The binder covers a patch of a DinB-like domain-containing protein from Pirellulaceae, where a histidine-bearing helix lies beside an acidic stretch and a loop carrying an exposed valine. The binder, an 82-residue miniprotein, meets it with helix 1, helix 4 and the loop leading into helix 4. All structures and binding outcomes here come from computation, not experiment.

Target: MNELLRTIEAYAKGPDRLESAVAGLAREQRHAKPGPGDWSIHEVVVHLADSDSVSIERMKRIAAMEEPKLLDYDETAFIRELKPELQTIEDALLLFRVNRRQWSRVLRTLPESIFDRVGHHSVSGPVSLRQMIPLYIEHLEGHLAFIRQKRERLMCPLETEQ

Starting binder: PSPELRKANGDKLERFAVSMGLDREDAERAAREIANGERWSEETKNLIAAATRAHRSSPDGETADNLLLLKMLRAQVAEQRR

Predicted starting complex, target first:
Amino acid sequence: MNELLRTIEAYAKGPDRLESAVAGLAREQRHAKPGPGDWSIHEVVVHLADSDSVSIERMKRIAAMEEPKLLDYDETAFIRELKPELQTIEDALLLFRVNRRQWSRVLRTLPESIFDRVGHHSVSGPVSLRQMIPLYIEHLEGHLAFIRQKRERLMCPLETEQ
Amino acid sequence: PSPELRKANGDKLERFAVSMGLDREDAERAAREIANGERWSEETKNLIAAATRAHRSSPDGETADNLLLLKMLRAQVAEQRR
């Protein structure tokens, strides 16, 4: 099995990992903000769904178009300005799962040469499809680490507070 | 990279670095050096490293586009050190 196919499979497992990371949390735990300015676990999941949806549209442009432009955007503004409390965690998880499942199905069929095609990010410059897949694996892993950290803060023993 | 792209690189790094509480004068210097396209000072290389650490340690700063920018800037730092 070549390394590209292994990377695609790791990408495709992301939804299971995200769902496991938030399993068993009550609504109040998902919405808690552990510190000033911190996202709740709910907001992290909405952000992941937003970011992943944008990434897949970009990857489709790269795979299907000749040297497409990929516009920069303010990722945190989507959370700050667009009422994340109206975006349910269930729908965000479903979007993340369906998007990655469908896109992974397509990715597995593409000729390897397609992964060397390049899009032009308006800030960062040229990026290949081969580069984007591990980027979004790493992006999820970073947020999974933050979700684990937020769960620990919410579940901390009280032995040091008395 | 075009002058426009270098400026975009520098401007986004500056905004991110300031939002993470890094020194504003250092961030402004880094943006100018990146935009100019010349060999970067050690102060600028150190700011890029500090921004990378800040991105990895801050839940609210973890975005995919900042991750992409920082990875590309770090790659250029490595090239300049050879």
């Amino acid at each position: 099995m070549n390394e590209l196919l292994r990377t695609i499979e790791a990408y495709a497992k992301g939804p299971d990992r995200l769902e496991s990371a938030v399993a068993g949390l009550a609504r109040e735990q998902r919405h808690a903000k552990p510190g000033p300015g911190d996202w709740s676990i709910h907001e992290v999941v909405v952000h992941l769904a937003d970011s992943d949806s944008v990434s897949i549209e970009r990857m489709k442009r790269i795979a299907a178009m000749e040297e497409p432009k990929l516009l920069d955007y303010d990722e945190t503004a989507f959370i700050r300005e667009l009422k994340p409390e109206l975006q349910t965690i269930e729908d965000a998880l479903l979007l993340f799962r369906v998007n990655r499942r469908q896109w992974s199905r397509v990715l597995r069929t593409l000729p390897e040469s397609i992964f060397d095609r390049v899009g032009h990010h308006s800030v960062s410059g040229p990026v290949s499809l081969r580069q984007m897949i591990p980027l979004y694996i790493e992006h999820l892993e970073g947020h999974l680490a933050f979700i684990r950290q937020k769960r620990e803060r919410l579940m901390c023993p009280l032995e040091t507070e008395q | 990279p075009s002058p426009e792209l270098r400026k975009a690189n520098g401007d986004k790094l500056e905004r991110f670095a300031v939002s993470m509480g890094l020194d504003r004068e250092d961030a402004e210097r880094a943006a100018r050096e990146i935009a100019n396209g010349e060999r970067w000072s050690e102060e600028t290389k150190n700011l890029i490293a500090a921004a990378t650490r800040a991105h990895r340690s801050s839940p609210d700063g973890e975005t995919a586009d900042n991750l992409l920018l920082l990875k590309m800037l770090r790659a250029q730092v490595a090239e300049q050190r050879r």

Each trial swaps binder residues in the reference, the best design so far.

## Trial 1: Two lysines

Lysine 12 goes to arginine and lysine 71 to glutamine. They form salt bridges with the target's Asp72 and Glu138, respectively. The pair is predicted to diminish binding. Arg12 keeps its bridge, while Gln71 offers only a hydrogen bond. Losing that charge pair may matter, but either swap could be responsible.

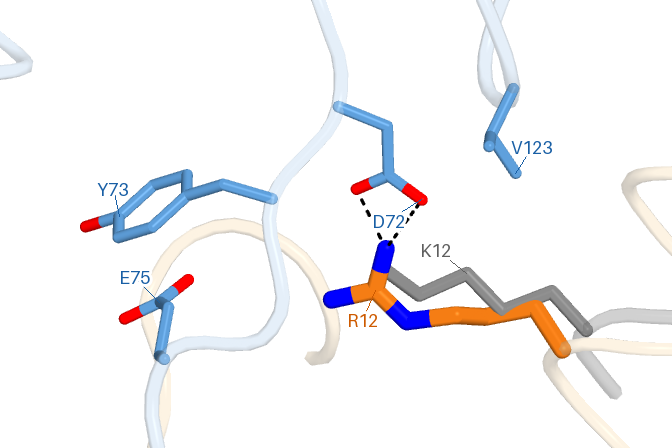
Lysine 12 to arginine near target Asp72, Glu75 and Val123, with the old side chain gray, the new orange and the target blue. These views use one predicted model apiece and draw its polar contacts as dashes; the discussion ignores those that don't recur across predictions.

## Trial 2: The start of helix 4

Aspartate 65 goes to glutamate and leucine 67 to lysine. Asp65 bonds to the target's Arg58, Glu75 and His121; Leu67 lies against its Leu135, Glu138 and His139. The result is a large predicted loss. The variant cannot be placed reliably, so any explanation is tentative, but burying a charge in place of leucine is often costly.

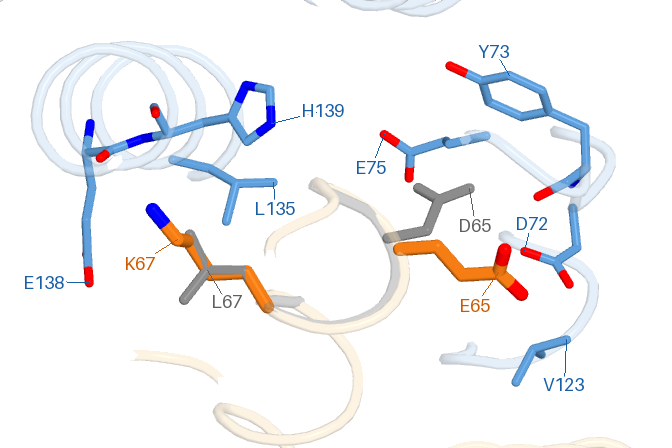
Aspartate 65 to glutamate and leucine 67 to lysine, overlaid on the earlier pose near target Glu75, Leu135 and His139.

## Trial 3: Helix 1, the loop and helix 4

Alanine 8 goes to valine, aspartate 60 to tryptophan, glutamate 62 to arginine and aspartate 65 to glutamate. On the target, Ala8 touches Val123, Asp60 touches Trp39, Glu62 covers Gly142, His143 and Phe146, and Asp65 pairs with Arg58. Together they are predicted to impair binding. Much survives, but Arg62 leaves Phe146 and the binder's Met72 leaves Ser124. Thinner packing is a possible cause, with no single swap implicated.

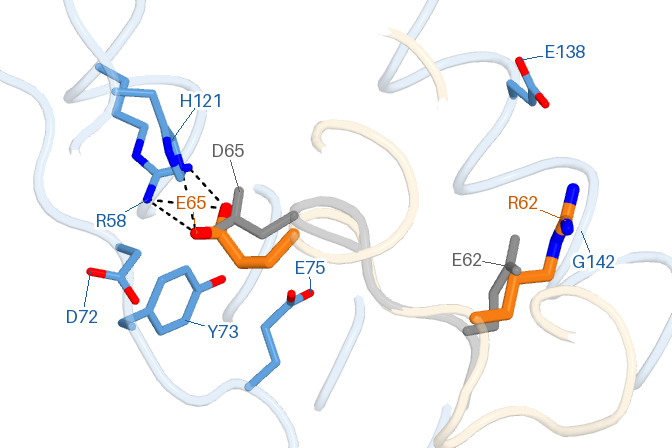
Aspartate 65 to glutamate and glutamate 62 to arginine, near target Arg58, Glu75 and Gly142.

## Trial 4: Position 56

Arginine 56, in helix 3, goes to glutamine. The arginine only grazes the target's Phe146. Predicted binding is essentially unchanged, and the reference stands. Glutamine makes equally faint contact, so neither seems to contribute much.

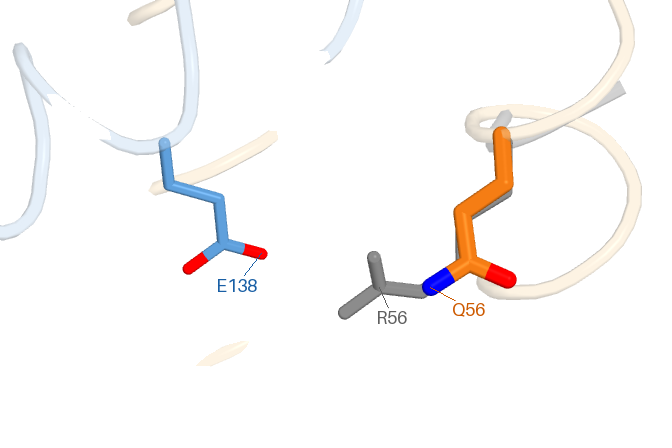
Arginine 56 to glutamine, with target Glu138.

## Trial 5: Position 9

Asparagine 9 goes to glutamine, in helix 1, where it hydrogen-bonds to the backbone of the target's Val123. This is predicted to boost binding and becomes the reference. Gln9 keeps the bond and also leans on the valine, probably thanks to its extra methylene. The binder's Leu69 gains a backbone hydrogen bond to Ser124, and its Met72 shifts from Ser124 to Val127.

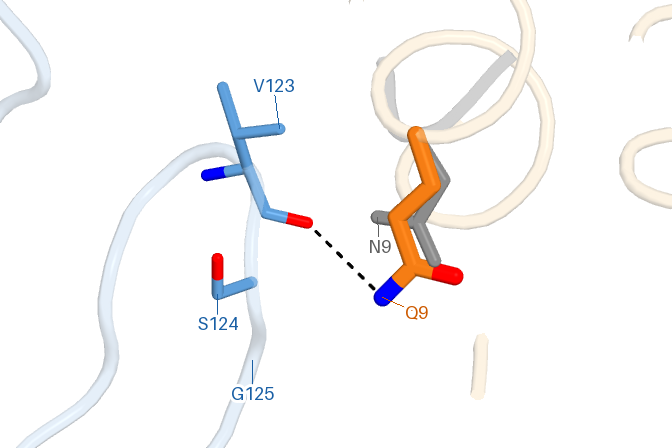
Asparagine 9 to glutamine beside target Val123, Ser124 and Gly125.

## Trial 6: Position 5

Leucine 5, which rests on the target's Val123 and Gly125, goes to valine. A predicted loss follows. Valine merely brushes that loop, apparently too short to cover it.

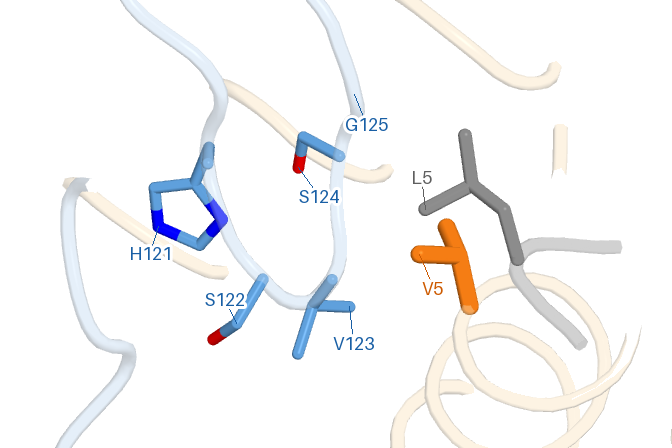
Leucine 5 to valine beside the target loop from His121 to Gly125.

## Trial 7: Positions 56 and 62

Arginine 56 goes to tyrosine and glutamate 62 to phenylalanine. Arg56 has no lasting contact in this reference, while Glu62 touches the target's His143 and bonds to it through the backbone. The pair is predicted to improve binding and is carried forward. Tyr56 hydrogen-bonds to Glu138, and Phe62 keeps the backbone bond while spreading over His139, Gly142, His143 and Phe146. A ring plausibly suits the room left by a glycine among aromatics, though the swaps share the credit.

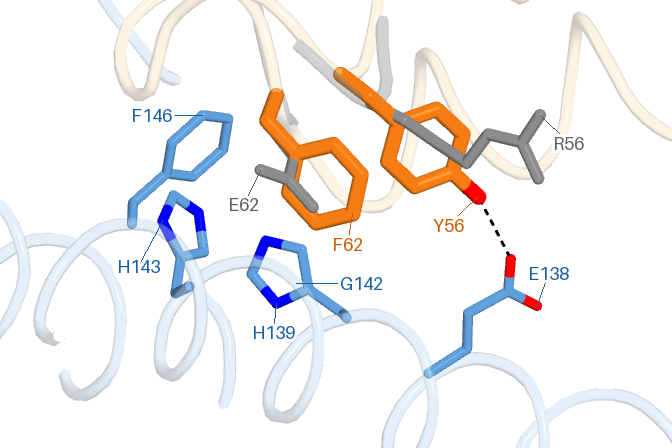
Glutamate 62 to phenylalanine and arginine 56 to tyrosine, against target Glu138, His139, Gly142, His143 and Phe146.

## Trial 8: Position 12

Lysine 12 goes to arginine, this time alone. The lysine touches the target's Val123 and pairs with its Asp72. The swap is predicted to diminish binding. Arginine adds a salt bridge to Glu75, but the binder's Ala64 loses its backbone bond to that glutamate, and Leu67 slips off His139. The new bridge may come at the expense of how helix 4 sits.

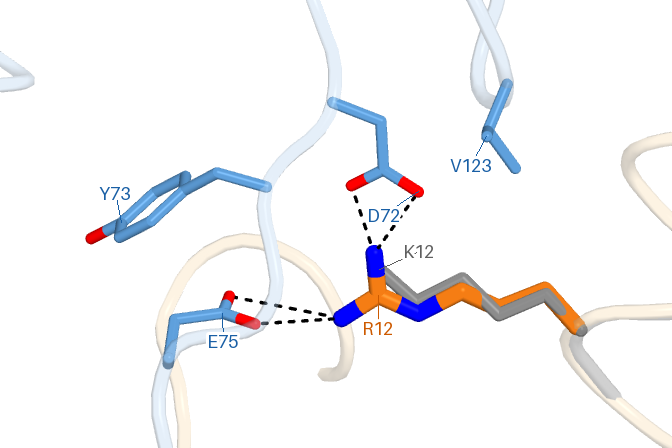
Lysine 12 to arginine near target Asp72, Tyr73, Glu75 and Val123.

## Trial 9: Across the interface

Lysine 12 goes to asparagine, proline 59 to valine, aspartate 65 to asparagine and lysine 71 to tryptophan. Pro59 touches the target's Phe146, and the others pair with Asp72, Arg58 and Glu138, respectively. The set gives a predicted loss. Val59 and Trp71 touch more surface and Asn65 hydrogen-bonds widely, but those salt bridges vanish and the binder's Gln9 moves from Val123 to Ser124. The added contacts seem insufficient compensation.

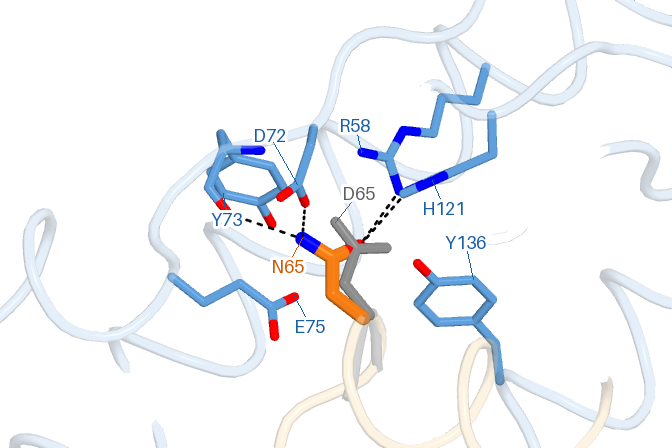
Aspartate 65 to asparagine among target Arg58, Asp72, Tyr73, Glu75 and His121.

## Trial 10: The loop and helix 4

Glycine 61 goes to serine, threonine 63 to isoleucine, leucine 70 to phenylalanine and methionine 72 to lysine. Thr63 touches the target's His47 and hydrogen-bonds to Glu75, Met72 skims the area around Ser124, and the other two make no consistent contact. This brings a predicted gain and a new reference. Ile63 gives up the hydrogen bond but extends its packing to Thr76. Lys72 settles against Ser124 and bonds to the backbone of Pro126. Either could explain the gain, and Ser61 and Phe70, still without steady partners, might act indirectly.

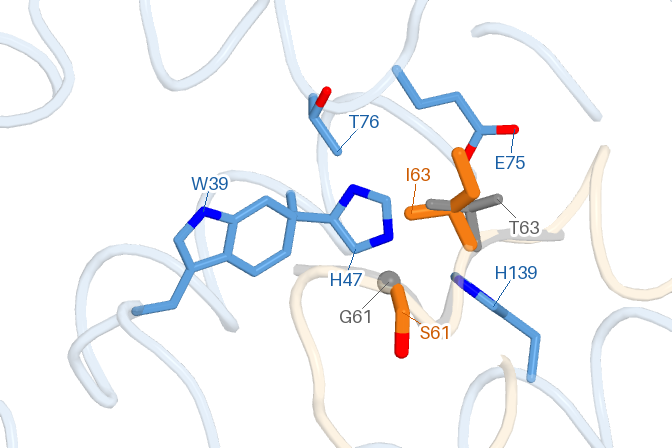
Threonine 63 to isoleucine and glycine 61 to serine, near target Trp39, His47, Glu75 and Thr76.

## Trial 11: Positions 36 and 62

Asparagine 36 goes to aspartate and phenylalanine 62 to proline. Asn36, in helix 2, has no regular target partner; Phe62 covers the patch around Gly142. The pair is predicted to impair binding severely. Pro62 retains most neighbours, but the binder's Pro59 loses Trp39 and Val44. Proline may distort the loop, although an indirect effect of Asp36 cannot be excluded.

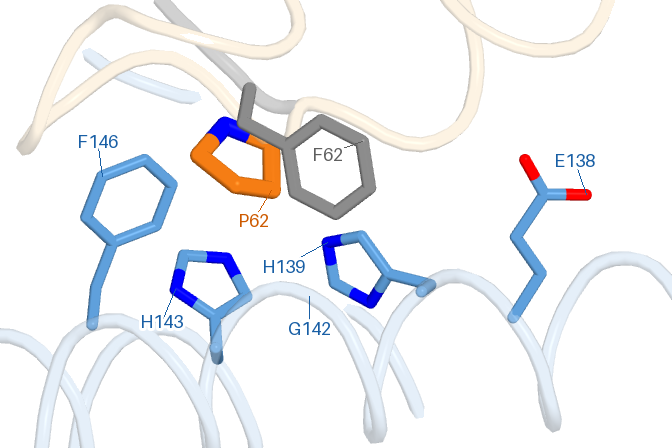
Phenylalanine 62 to proline against target His139, Gly142, His143 and Phe146.

## Trial 12: Positions 9 and 62

Glutamine 9 goes to leucine and phenylalanine 62 to isoleucine, changing the residues that hold the target's Val123 and its Gly142 patch. The outcome is a predicted loss. Leu9 cannot make the side-chain hydrogen bond and hardly reaches Val123, and the binder's Leu69 loses its bond to Ser124. Ile62 stays on the patch but lacks a flat ring. Both changes may contribute.

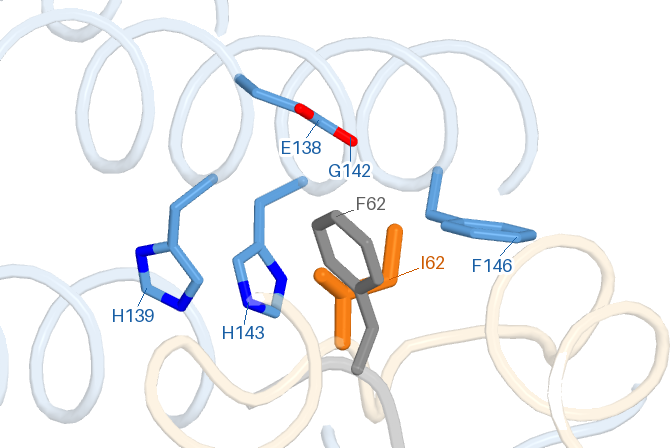
Phenylalanine 62 to isoleucine against target His139, Gly142, His143 and Phe146.

## Trial 13: Position 12 again

Lysine 12, partner of the target's Asp72 and Val123, goes to tyrosine. Predicted binding holds about level, so lysine stays. Tyr12 keeps only the Val123 contact, while the binder's Lys72 gains a bond to the backbone of Ser124. The salt bridge therefore looks replaceable.

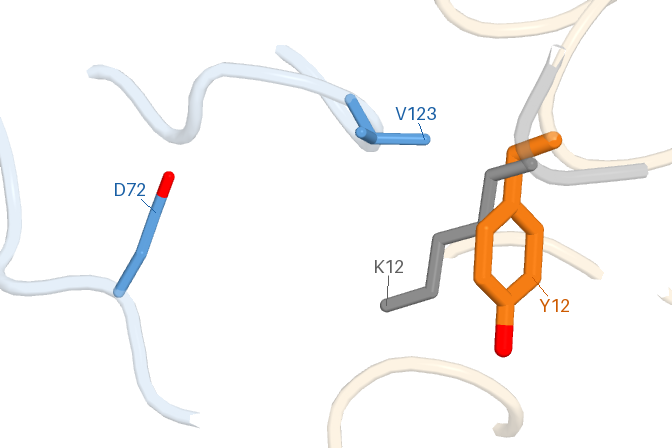
Lysine 12 to tyrosine beside target Asp72 and Val123.

## Trial 14: Position 65

Aspartate 65, bonded to the target's Arg58, Glu75 and His121, goes to glutamate alone. There is little predicted change, and aspartate stays. Glu65 preserves those bonds and also touches Tyr73. Either acid seems to fit, which casts suspicion on the accompanying swaps in trials 2 and 3, notably Lys67, although the reference has since changed.

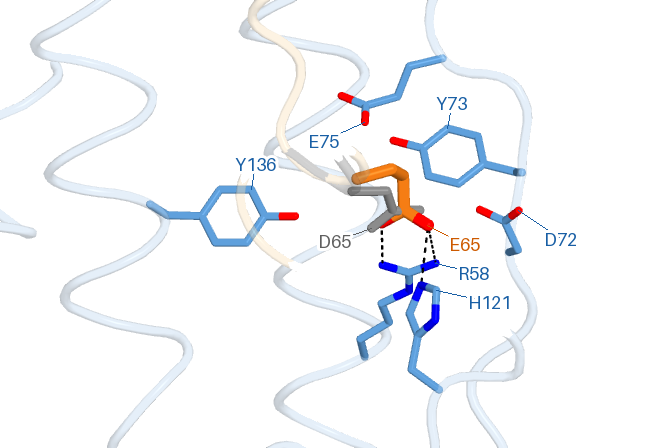
Aspartate 65 to glutamate among target Arg58, Asp72, Tyr73, Glu75 and His121.

## Trial 15: Helices 1 and 4

Leucine 5 and glutamine 9 both go to methionine, aspartate 65 to tyrosine and leucine 68 to phenylalanine. The first two hold the target's Val123, Asp65 pairs with Arg58, and Leu68 nestles among His121, Ser124 and Leu135. The combination is predicted to diminish binding sharply. The methionines largely release Val123, Tyr65 loses the salt bridge and hydrogen bonds, and Phe68 leaves His121. Backbone bonds from the binder's Ala64 and Leu69 also disappear. Stripping out so much polar anchoring probably outweighs what the added bulk offers.

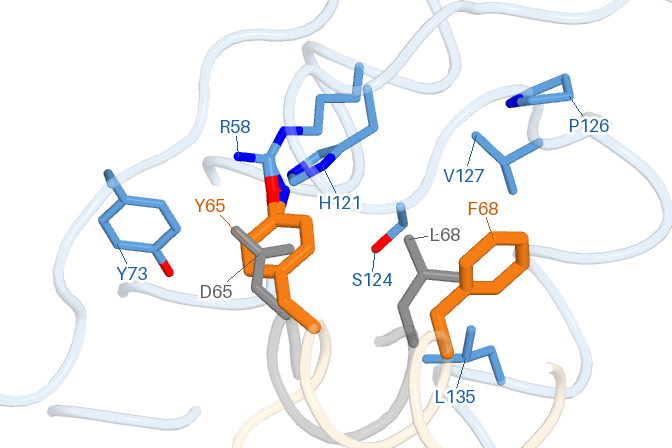
Aspartate 65 to tyrosine and leucine 68 to phenylalanine, near target Arg58, His121, Ser124 and Leu135.

## What the target wants

The best design combines the swaps from trials 5, 7 and 10. It shows a large predicted gain over the start, with a confidently modelled interface.

Final binder: PSPELRKAQGDKLERFAVSMGLDREDAERAAREIANGERWSEETKNLIAAATRAHYSSPDSFIADNLLLFKKLRAQVAEQRR

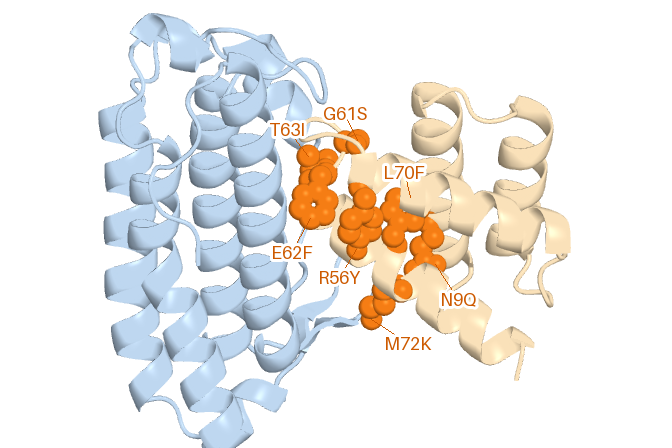
The final complex, target pale blue and binder pale orange, with side chains that differ from the start as orange spheres.

Around the target's Val123, the predictions favor the reach of leucine at binder position 5 and a glutamine at 9 that both packs and hydrogen-bonds. Position 12 accepts lysine or tyrosine. Position 65 suits either acid, facing Arg58 and His121, with Leu67 and Leu68 covering Leu135 and Lys71 pairing with Glu138. They also favor Phe62 over Gly142 together with Tyr56 toward Glu138, and Ile63 by His47 together with Lys72 by Pro126, though these were introduced only in groups.

The predictions argue against valine at 5 and arginine at 12. Less certainly, because the swaps came in combination, they discourage lysine at 67, proline at 62, a nonpolar residue at 9 and losing the acid at 65.